Substitutions in a minibinder against an AbiEii/AbiGii toxin family protein

The target is a nucleotidyl transferase AbiEii/AbiGii toxin family protein from Eggerthellaceae.

Target sequence: MESLAEIRDSYIADGLVYEQARARTAQDAMLDLIAKSDLARNVTVKGGVLMQHVSNDTRRATTDFDLDFVRFSIADDSIRKFIGALSDGSSTFSIRMTGKIEQLKHQDYSGKRIHVVISDAQGSSIETKVDIGVHNLVSPDLAEICFDLGKLDDAVTILADSNEQVVAEKLRSLLRIGAASTRYKDVFDIYYLLCKKGVRERELDDAVRALVIEDPTMRERSYGDIANRLSRVFGDRRFKRELSRAKNNWLEISPDKVTSAITAYFS

Starting minibinder sequence: GRAAFDADVARALIRRFAVRVENASPEEFERRFEKLRRKLERFIEESDDEDEAERVRALLREFIEAVDEGGPEALRERFLR

Here is the predicted structure of the unmutated complex.
């Protein structure tokens, strides 16, 4: 299918509610645009879209599209060039920015948010937002991920972090922020990758050592330190309550089972 | 925890153990082995799910057999291959 409306309607027929079907259609179109562009090797896909693909579970739905640039500027003019390159490389879809480029403010993090309209030749369009960061130049392991775009009758290869790098980065975030973290889905993502999907154990060890144990900005110097910190975070009453909420617990599994397994894994 | 464990978790813990003990002294190996063995046994004893307890028990049996056969090398052969 080459119509955005037909792709969306096909997702609705598969059982997705309208908002999820619309978001999934935009994500498929974005992946297609990226993969066929001259800048395909300058982008990595991350966050919920990556987890949705890895899990192949409709409960891990996301409405966001997160990416990092690799050896490519995040300056506003460079972002405009990126969007132009996506559109130039596709005979199926076009894409344009709408509105202003927004700054995303975090400690030690400079990211941008853009709003885009993706259009097809049949007169359909979909709006979505894209969050753009800069990939760490001291490169973590990247993987080439094959995304099945079945509604487009195609499959595309996109750069993304390895599952092991994803676990280590989510773990690092949780350790840095502690019980004040609101990244509750990350806890279930970590459990899924460690216990259901499985990880390459040596590669995970290397990533955890690089991002936590051997990183001088982190406080944890051993797996014992990691496990002790996780126990305190997971024991926080507010944090535990949030893990029980349906919007966070996409696995629909006991939060106590999840947090105990993660803590035991790093013990 | 009665709700904290299943066979997937048990396998993940055993695989992690196998990596962590690759360069361990005999004393560190024994300490980590006893700690994990007791954790698995406690989960089996406390489990409300008999089918899952049996799956974990089978894994525990395989784990102990590998340790008895050849320690770290047997563990790599049976769990990390």
């Amino acid at each position: 299918m080459e119509s955005l409306a037909e792709i969306r309607d096909s997702y609705i027929a598969d059982g997705l509610v309208y908002e999820q079907a619309r978001a999934r259609t935009a994500q498929d179109a974005m992946l297609d645009l990226i993969a066929k562009s001259d800048l395909a090797r300058n982008v990595t896909v991350k966050g919920g879209v990556l987890m949705q693909h890895v899990s192949n579970d409709t409960r891990r739905a996301t409405t966001d599209f997160d990416l990092d640039f690799v050896r490519f500027s995040i300056a506003d003019d460079s972002i405009r060039k990126f969007i132009g390159a996506l559109s130039d490389g596709s005979s199926t879809f076009s894409i344009r920015m709408t509105g202003k480029i927004e700054q995303l403010k975090h400690q030690d993090y400079s990211g941008k948010r853009i709003h885009v309209v993706i259009s097809d030749a049949q007169g359909s369009s979909i709006e979505t937002k894209v969050d753009i960061g800069v990939h760490n130049l001291v490169s973590p392991d990247l993987a080439e991920i094959c995304f099945d775009l079945g509604k487009l009758d195609d499959a595309v290869t996109i750069l993304a972090d390895s599952n092991e790098q994803v676990v280590a980065e989510k773990l690092r975030s949780l350790l840095r922020i502690g019980a004040a973290s609101t990244r509750y889905k990350d806890v279930f993502d970590i459990y899924y990758l460690l216990c259901k999907k499985g990880v390459r154990e040596r590669e995970l060890d290397d990533a955890v050592r690089a991002l936590v144990i051997e990183d001088p900005t982190m406080r944890e110097r051993s797996y014992g330190d990691i496990a002790n910190r996780l126990s305190r975070v997971f024991g926080d009453r507010r944090f535990k309550r949030e893990l029980s909420r349906a919007k966070n617990n996409w696995l629909e599994i006991s939060p106590d089972k999840v947090t105990s397994a993660i803590t035991a894994y790093f013990s | 925890g009665r709700a904290a464990f299943d066979a997937d978790v048990a396998r993940a813990l055993i695989r992690r153990f196998a990596v962590r003990v690759e360069n361990a002294s005999p004393e560190e190996f024994e300490r980590r082995f006893e700690k994990l063995r007791r954790k698995l046994e406690r989960f089996i004893e406390e489990s409300d799910d008999e089918d899952e307890a049996e799956r974990v028990r089978a894994l525990l049996r395989e784990f102990i057999e590998a340790v008895d056969e050849g320690g770290p090398e047997a563990l790599r052969e049976r769990f990390l291959r």

All structures and outcomes here are computed rather than measured, with each effect judged by comparing how the predicted interfaces score.

What does R15->Q, in the binder's first helix, do to the starting design? It gives a predicted loss. Glutamine is shorter than arginine and uncharged, but neither design can be placed reliably on the target, so no contact explains the result. The starting sequence remains the working design.

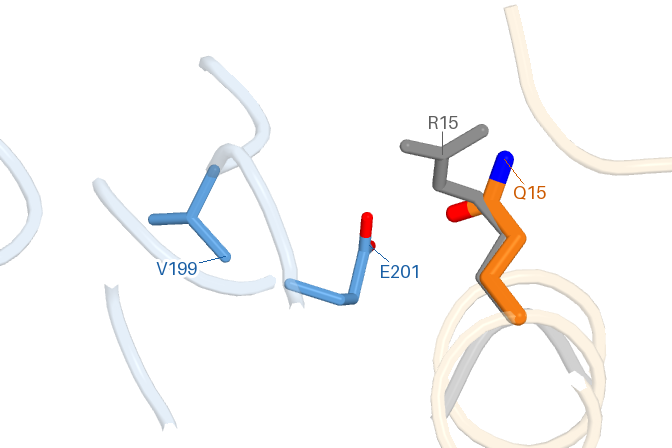
R15->Q beside target V199 and E201, with the old side chain in gray, the new one in orange and target residues in blue. The close-ups each come from a single predicted structure, whose polar contacts are dashed; the text goes by what most predictions agree on, which may be fewer bonds.

How does R20->K, which keeps a positive charge farther along that helix, compare? The variant comes out behind in the prediction and is dropped. Lysine has fewer ways to donate hydrogen bonds than arginine, though with the binder's placement uncertain in both cases, the cause stays open.

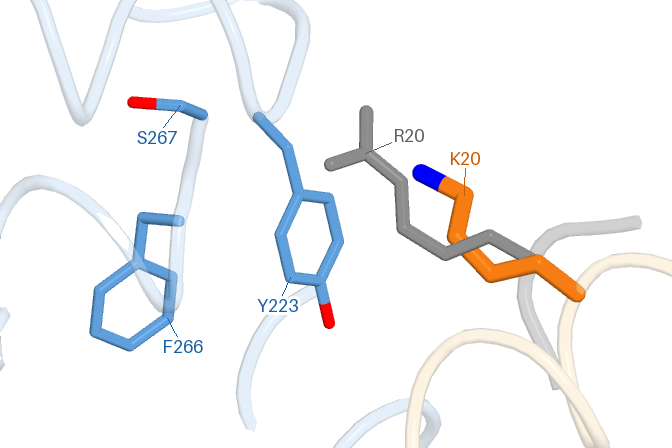
R20->K with target Y223, F266 and S267.

What about the opposite exchange in the second helix, K39->R? The score is about the same. The positive charge is preserved and the binder still has no dependable position on the target, so K39 stays.

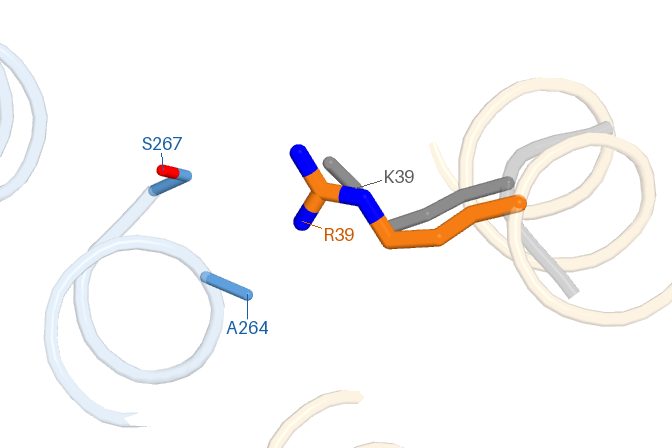
K39->R near target A264 and S267.

What happens with V19->F in the first helix? This substitution brings a large predicted gain. Where the valine design had no trustworthy placement, the variant settles with F19 against target E201, R202 and D205. These helical residues are charged, but their side chains also contain carbon segments, and a broad ring probably covers them better than a short, branched valine can. The variant becomes the working design.

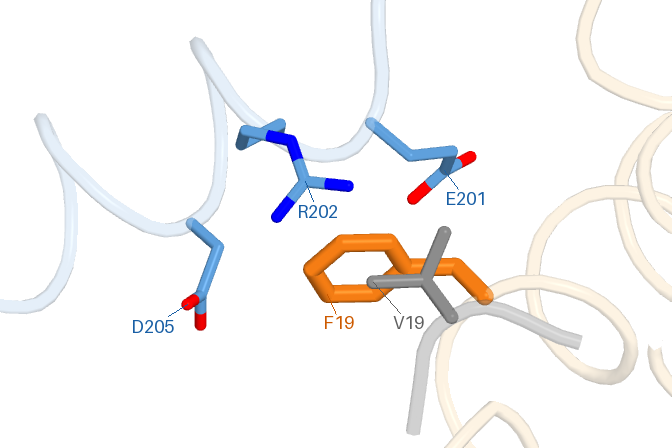
V19->F with target E201, R202 and D205.

Does F63->M, in the third helix, make a difference? The prediction is essentially unchanged, and F63 is retained. Neither side chain keeps in contact with the target. Elsewhere, binder R15 gives up its packing and salt bridge with target E201 and moves its hydrogen bond from the backbone of target L194 to that of V199, with no evident net cost.

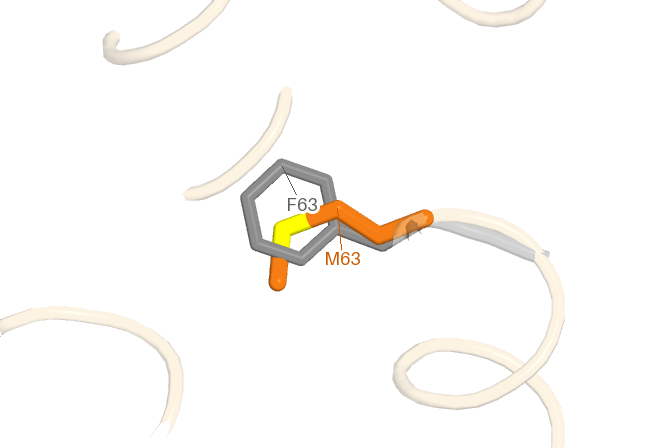
F63->M, with no target residue near enough to draw.

How does the first helix respond to R16->Y? The variant is expected to be a much weaker binder and is set aside. Binder R16 forms a salt bridge with target E201, lies against target Y223 and Y265, and donates a hydrogen bond to the Y265 backbone. With tyrosine, the binder's placement becomes uncertain again. A rigid, neutral ring apparently cannot replace arginine's combination of reach, charge and hydrogen bonding.

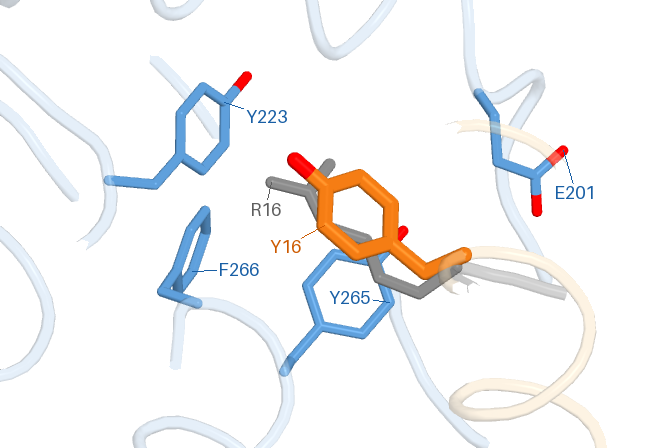
R16->Y among target E201, Y223, Y265 and F266.

And what if the same position takes an aliphatic side chain, R16->I? This is a large predicted loss. Isoleucine still rests against target Y265, but the salt bridge, the backbone hydrogen bond and the contact with target Y223 are gone. Binder R20 now bonds to the Y265 backbone and touches target F266, which evidently does not compensate. Both replacements suggest that nonpolar contact alone is too little here, and R16 stays.

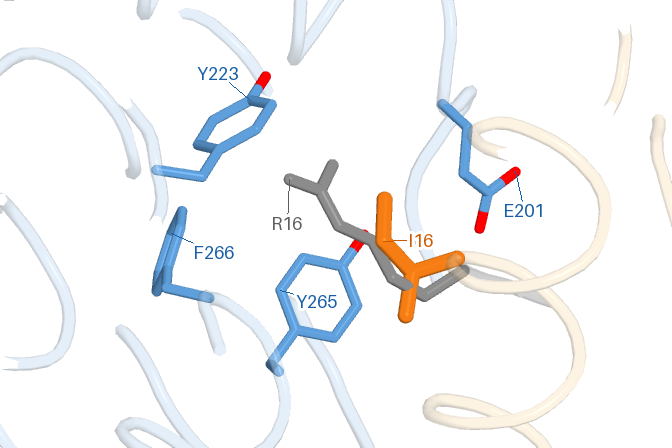
R16->I among target E201, Y223, Y265 and F266.

What comes of A3->D, in the loop at the start of the binder? It comes out level with the working design and is not kept. Alanine sits against target D256 and K257, whereas aspartate only grazes these and S254. The added negative charge forms no salt bridge with that lysine.

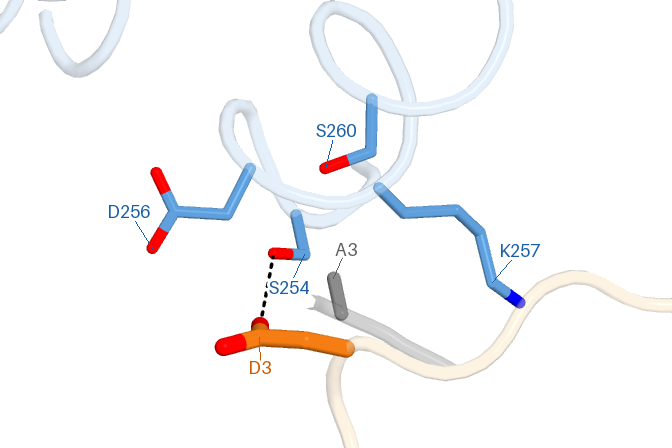
A3->D near target S254, D256, K257 and S260.

How does D6->Y, early in the first helix, fare? It comes out ahead in the prediction. The aspartate formed salt bridges with target K196 and K257, while tyrosine merely brushes K257, so its own contacts do not explain the gain. The benefit may come through neighboring binder F5, which now nestles against target Y191, I253 and K257, even as binder V9 loses target C195 and binder R15 loses contacts with target L194 and E201. The working design now carries Y6 and F19.

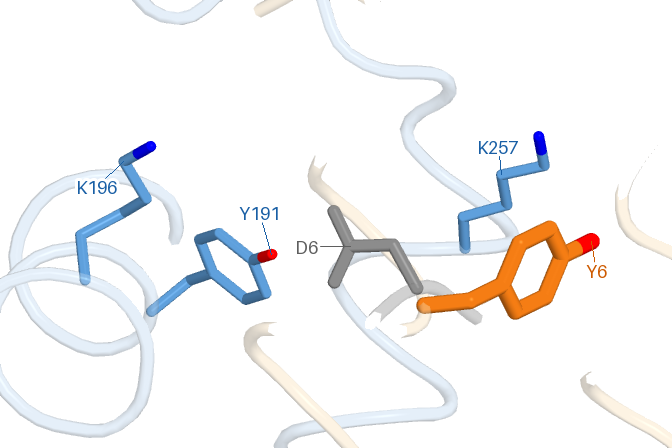
D6->Y with target Y191, K196 and K257.

What does F19->E do to this design? The variant is far inferior by the score and is discarded. The ring's packing against target E201, R202 and D205 is lost, and the binder no longer docks in a reliable way. Glutamate could in principle pair with R202, but it offers less nonpolar surface and is probably repelled by the acidic residues beside that arginine.

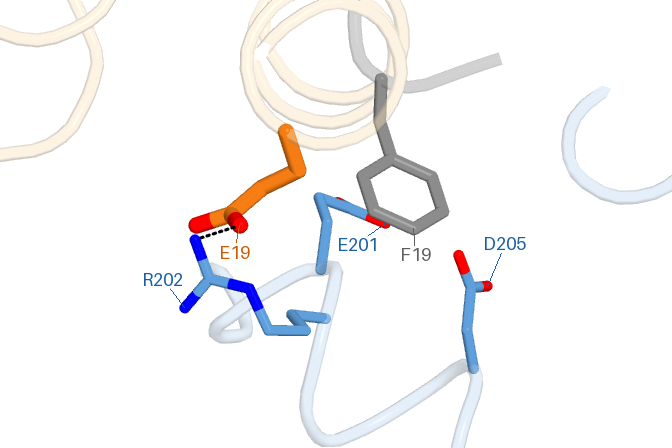
F19->E with target E201, R202 and D205.

What about F19->Y at the same site? There is no clear predicted change. Tyrosine covers the same target residues as phenylalanine and adds a hydrogen bond to target D205, while binder A12 and R20 lose their packing with target Y265 and Y223, respectively. The shared ring seems to matter more than the added hydroxyl, and F19 remains.

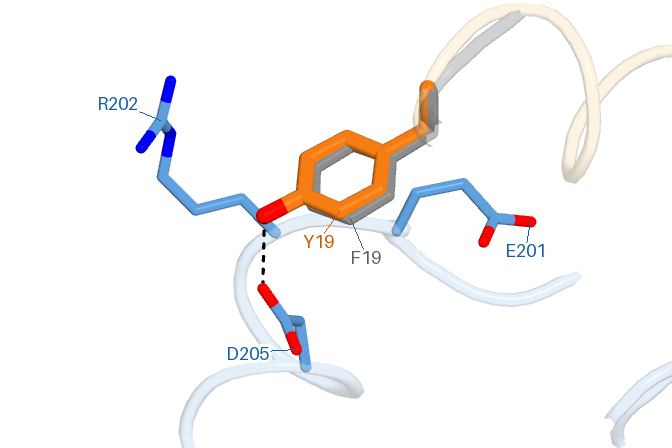
F19->Y with target E201, R202 and D205.

Does N23->G, in the loop after the first helix, alter the picture? The two designs score about alike. Glycine allows the backbone more freedom, but neither residue makes lasting contact with the target, and the working design keeps N23.

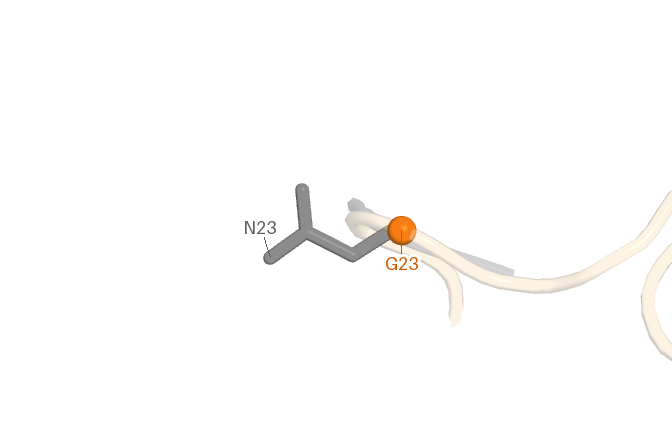
N23->G, with no target residue within drawing range.

What follows from a charge reversal in the third helix, R61->E? The prediction hardly moves, so the substitution is left out. Position 61 does not consistently engage the target with either charge. Binder L80 picks up a contact with target E201, without a visible benefit.

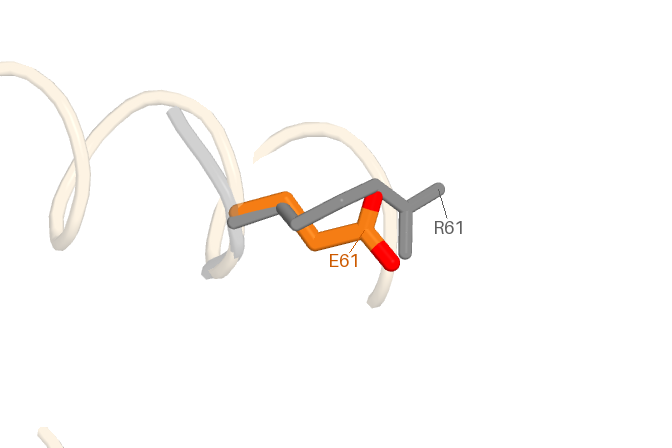
R61->E, with no target residue close enough to show.

How does A3->D behave now that Y6 is present? It again ties in the prediction and is not adopted. Here alanine has no regular target partner, and aspartate only skims target I253. Binder R15 gains a salt bridge and packing with target E201 and a hydrogen bond to the target L194 backbone, which again seem to count for little.

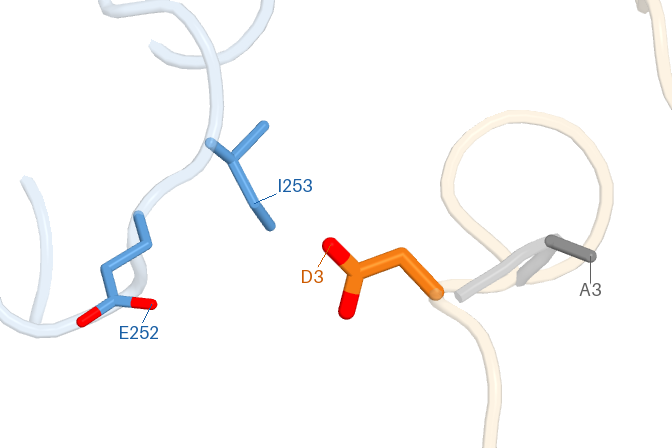
A3->D near target E252 and I253, with the old binder laid onto the new pose.

What is the effect of R15->Y in the first helix? The variant is expected to bind about as well as the working design, which is retained. Arginine's hydrogen bond to the backbone of target V199, in a loop, gives way to a glancing contact between tyrosine and target E201. Binder R16 also gains packing against E201.

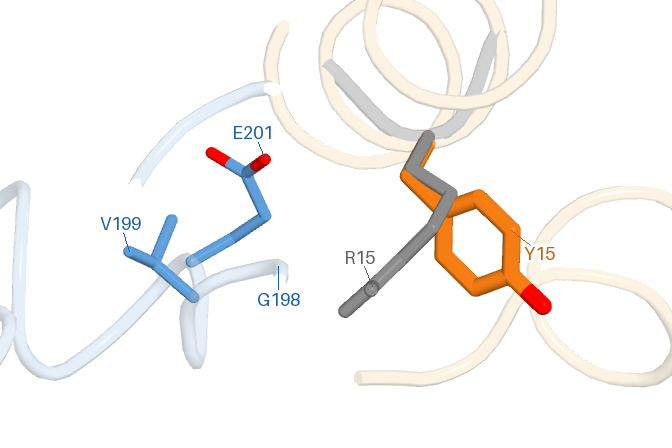
R15->Y beside target G198, V199 and E201.

And what of R15->L? It too is on a par by the score, and R15 stays. Leucine's side chain cannot hydrogen bond to target V199 and scarcely reaches target E201, while binder F5 loses touch with target A261. Position 15 thus looks tolerant in this design, which leaves the earlier loss with glutamine, in the starting sequence, unexplained.

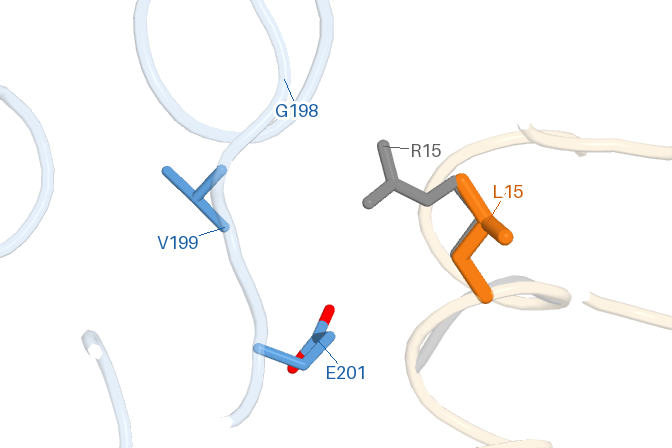
R15->L beside target G198, V199 and E201.

Where does F19->L leave the binder? The variant comes out behind in the prediction and is not carried forward. Leucine meets target E201, R202 and D205 just as phenylalanine does, but binder R16 loses its salt bridge with E201. New packing by binder D8, R15 and L80 does not make up the difference. A flat ring may cover this patch more fully, and may help hold E201 where R16 can pair with it.

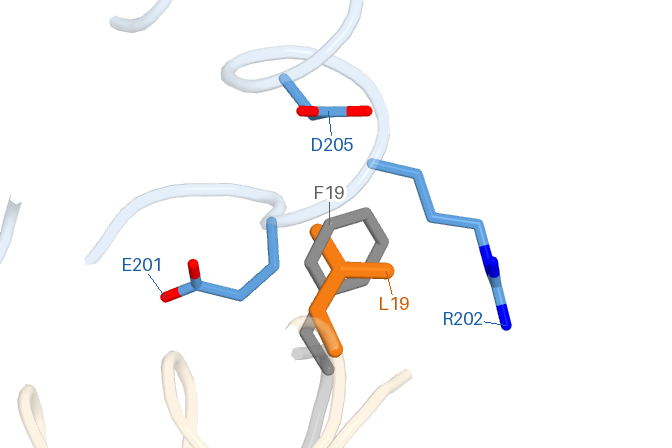
F19->L with target E201, R202 and D205.

The best design overall combines V19->F and D6->Y. It has a confidently predicted interface and is expected to be a much stronger binder than the starting design.

Final sequence: GRAAFYADVARALIRRFAFRVENASPEEFERRFEKLRRKLERFIEESDDEDEAERVRALLREFIEAVDEGGPEALRERFLR

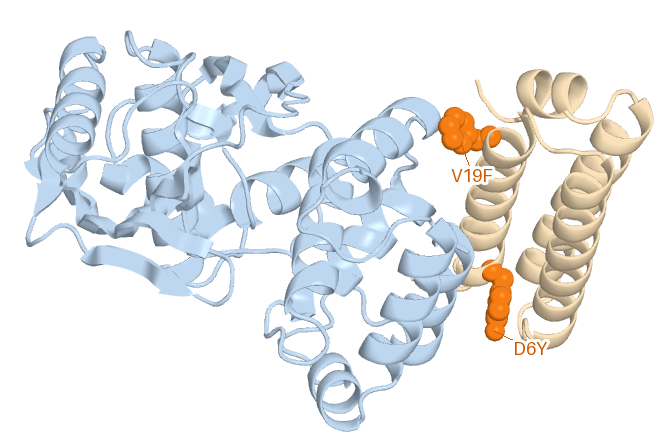
The whole final complex, with the target in pale blue, the binder in pale orange and the substituted side chains Y6 and F19 as orange spheres.

For this target, the predictions favor an interface carried by the binder's first helix. Position 16 does best as arginine, which reaches target E201, Y223 and Y265. Position 19 calls for an aromatic ring, phenylalanine or tyrosine, over target E201, R202 and D205. At position 6, tyrosine is preferred to aspartate, possibly because it lets binder F5 settle against the target. Binder V9, A12 and L13 add nonpolar packing, and binder D8 pairs with target K196, though none of these was varied. Binder R20 lies against target Y223 and hydrogen bonds to the target S267 backbone.

The predictions argue against tyrosine or isoleucine at position 16 and against valine, leucine or glutamate at position 19. Glutamine at 15 and lysine at 20 are also disfavored, at least in the starting design. The substitutions tried at positions 3, 23, 39, 61 and 63 make little difference.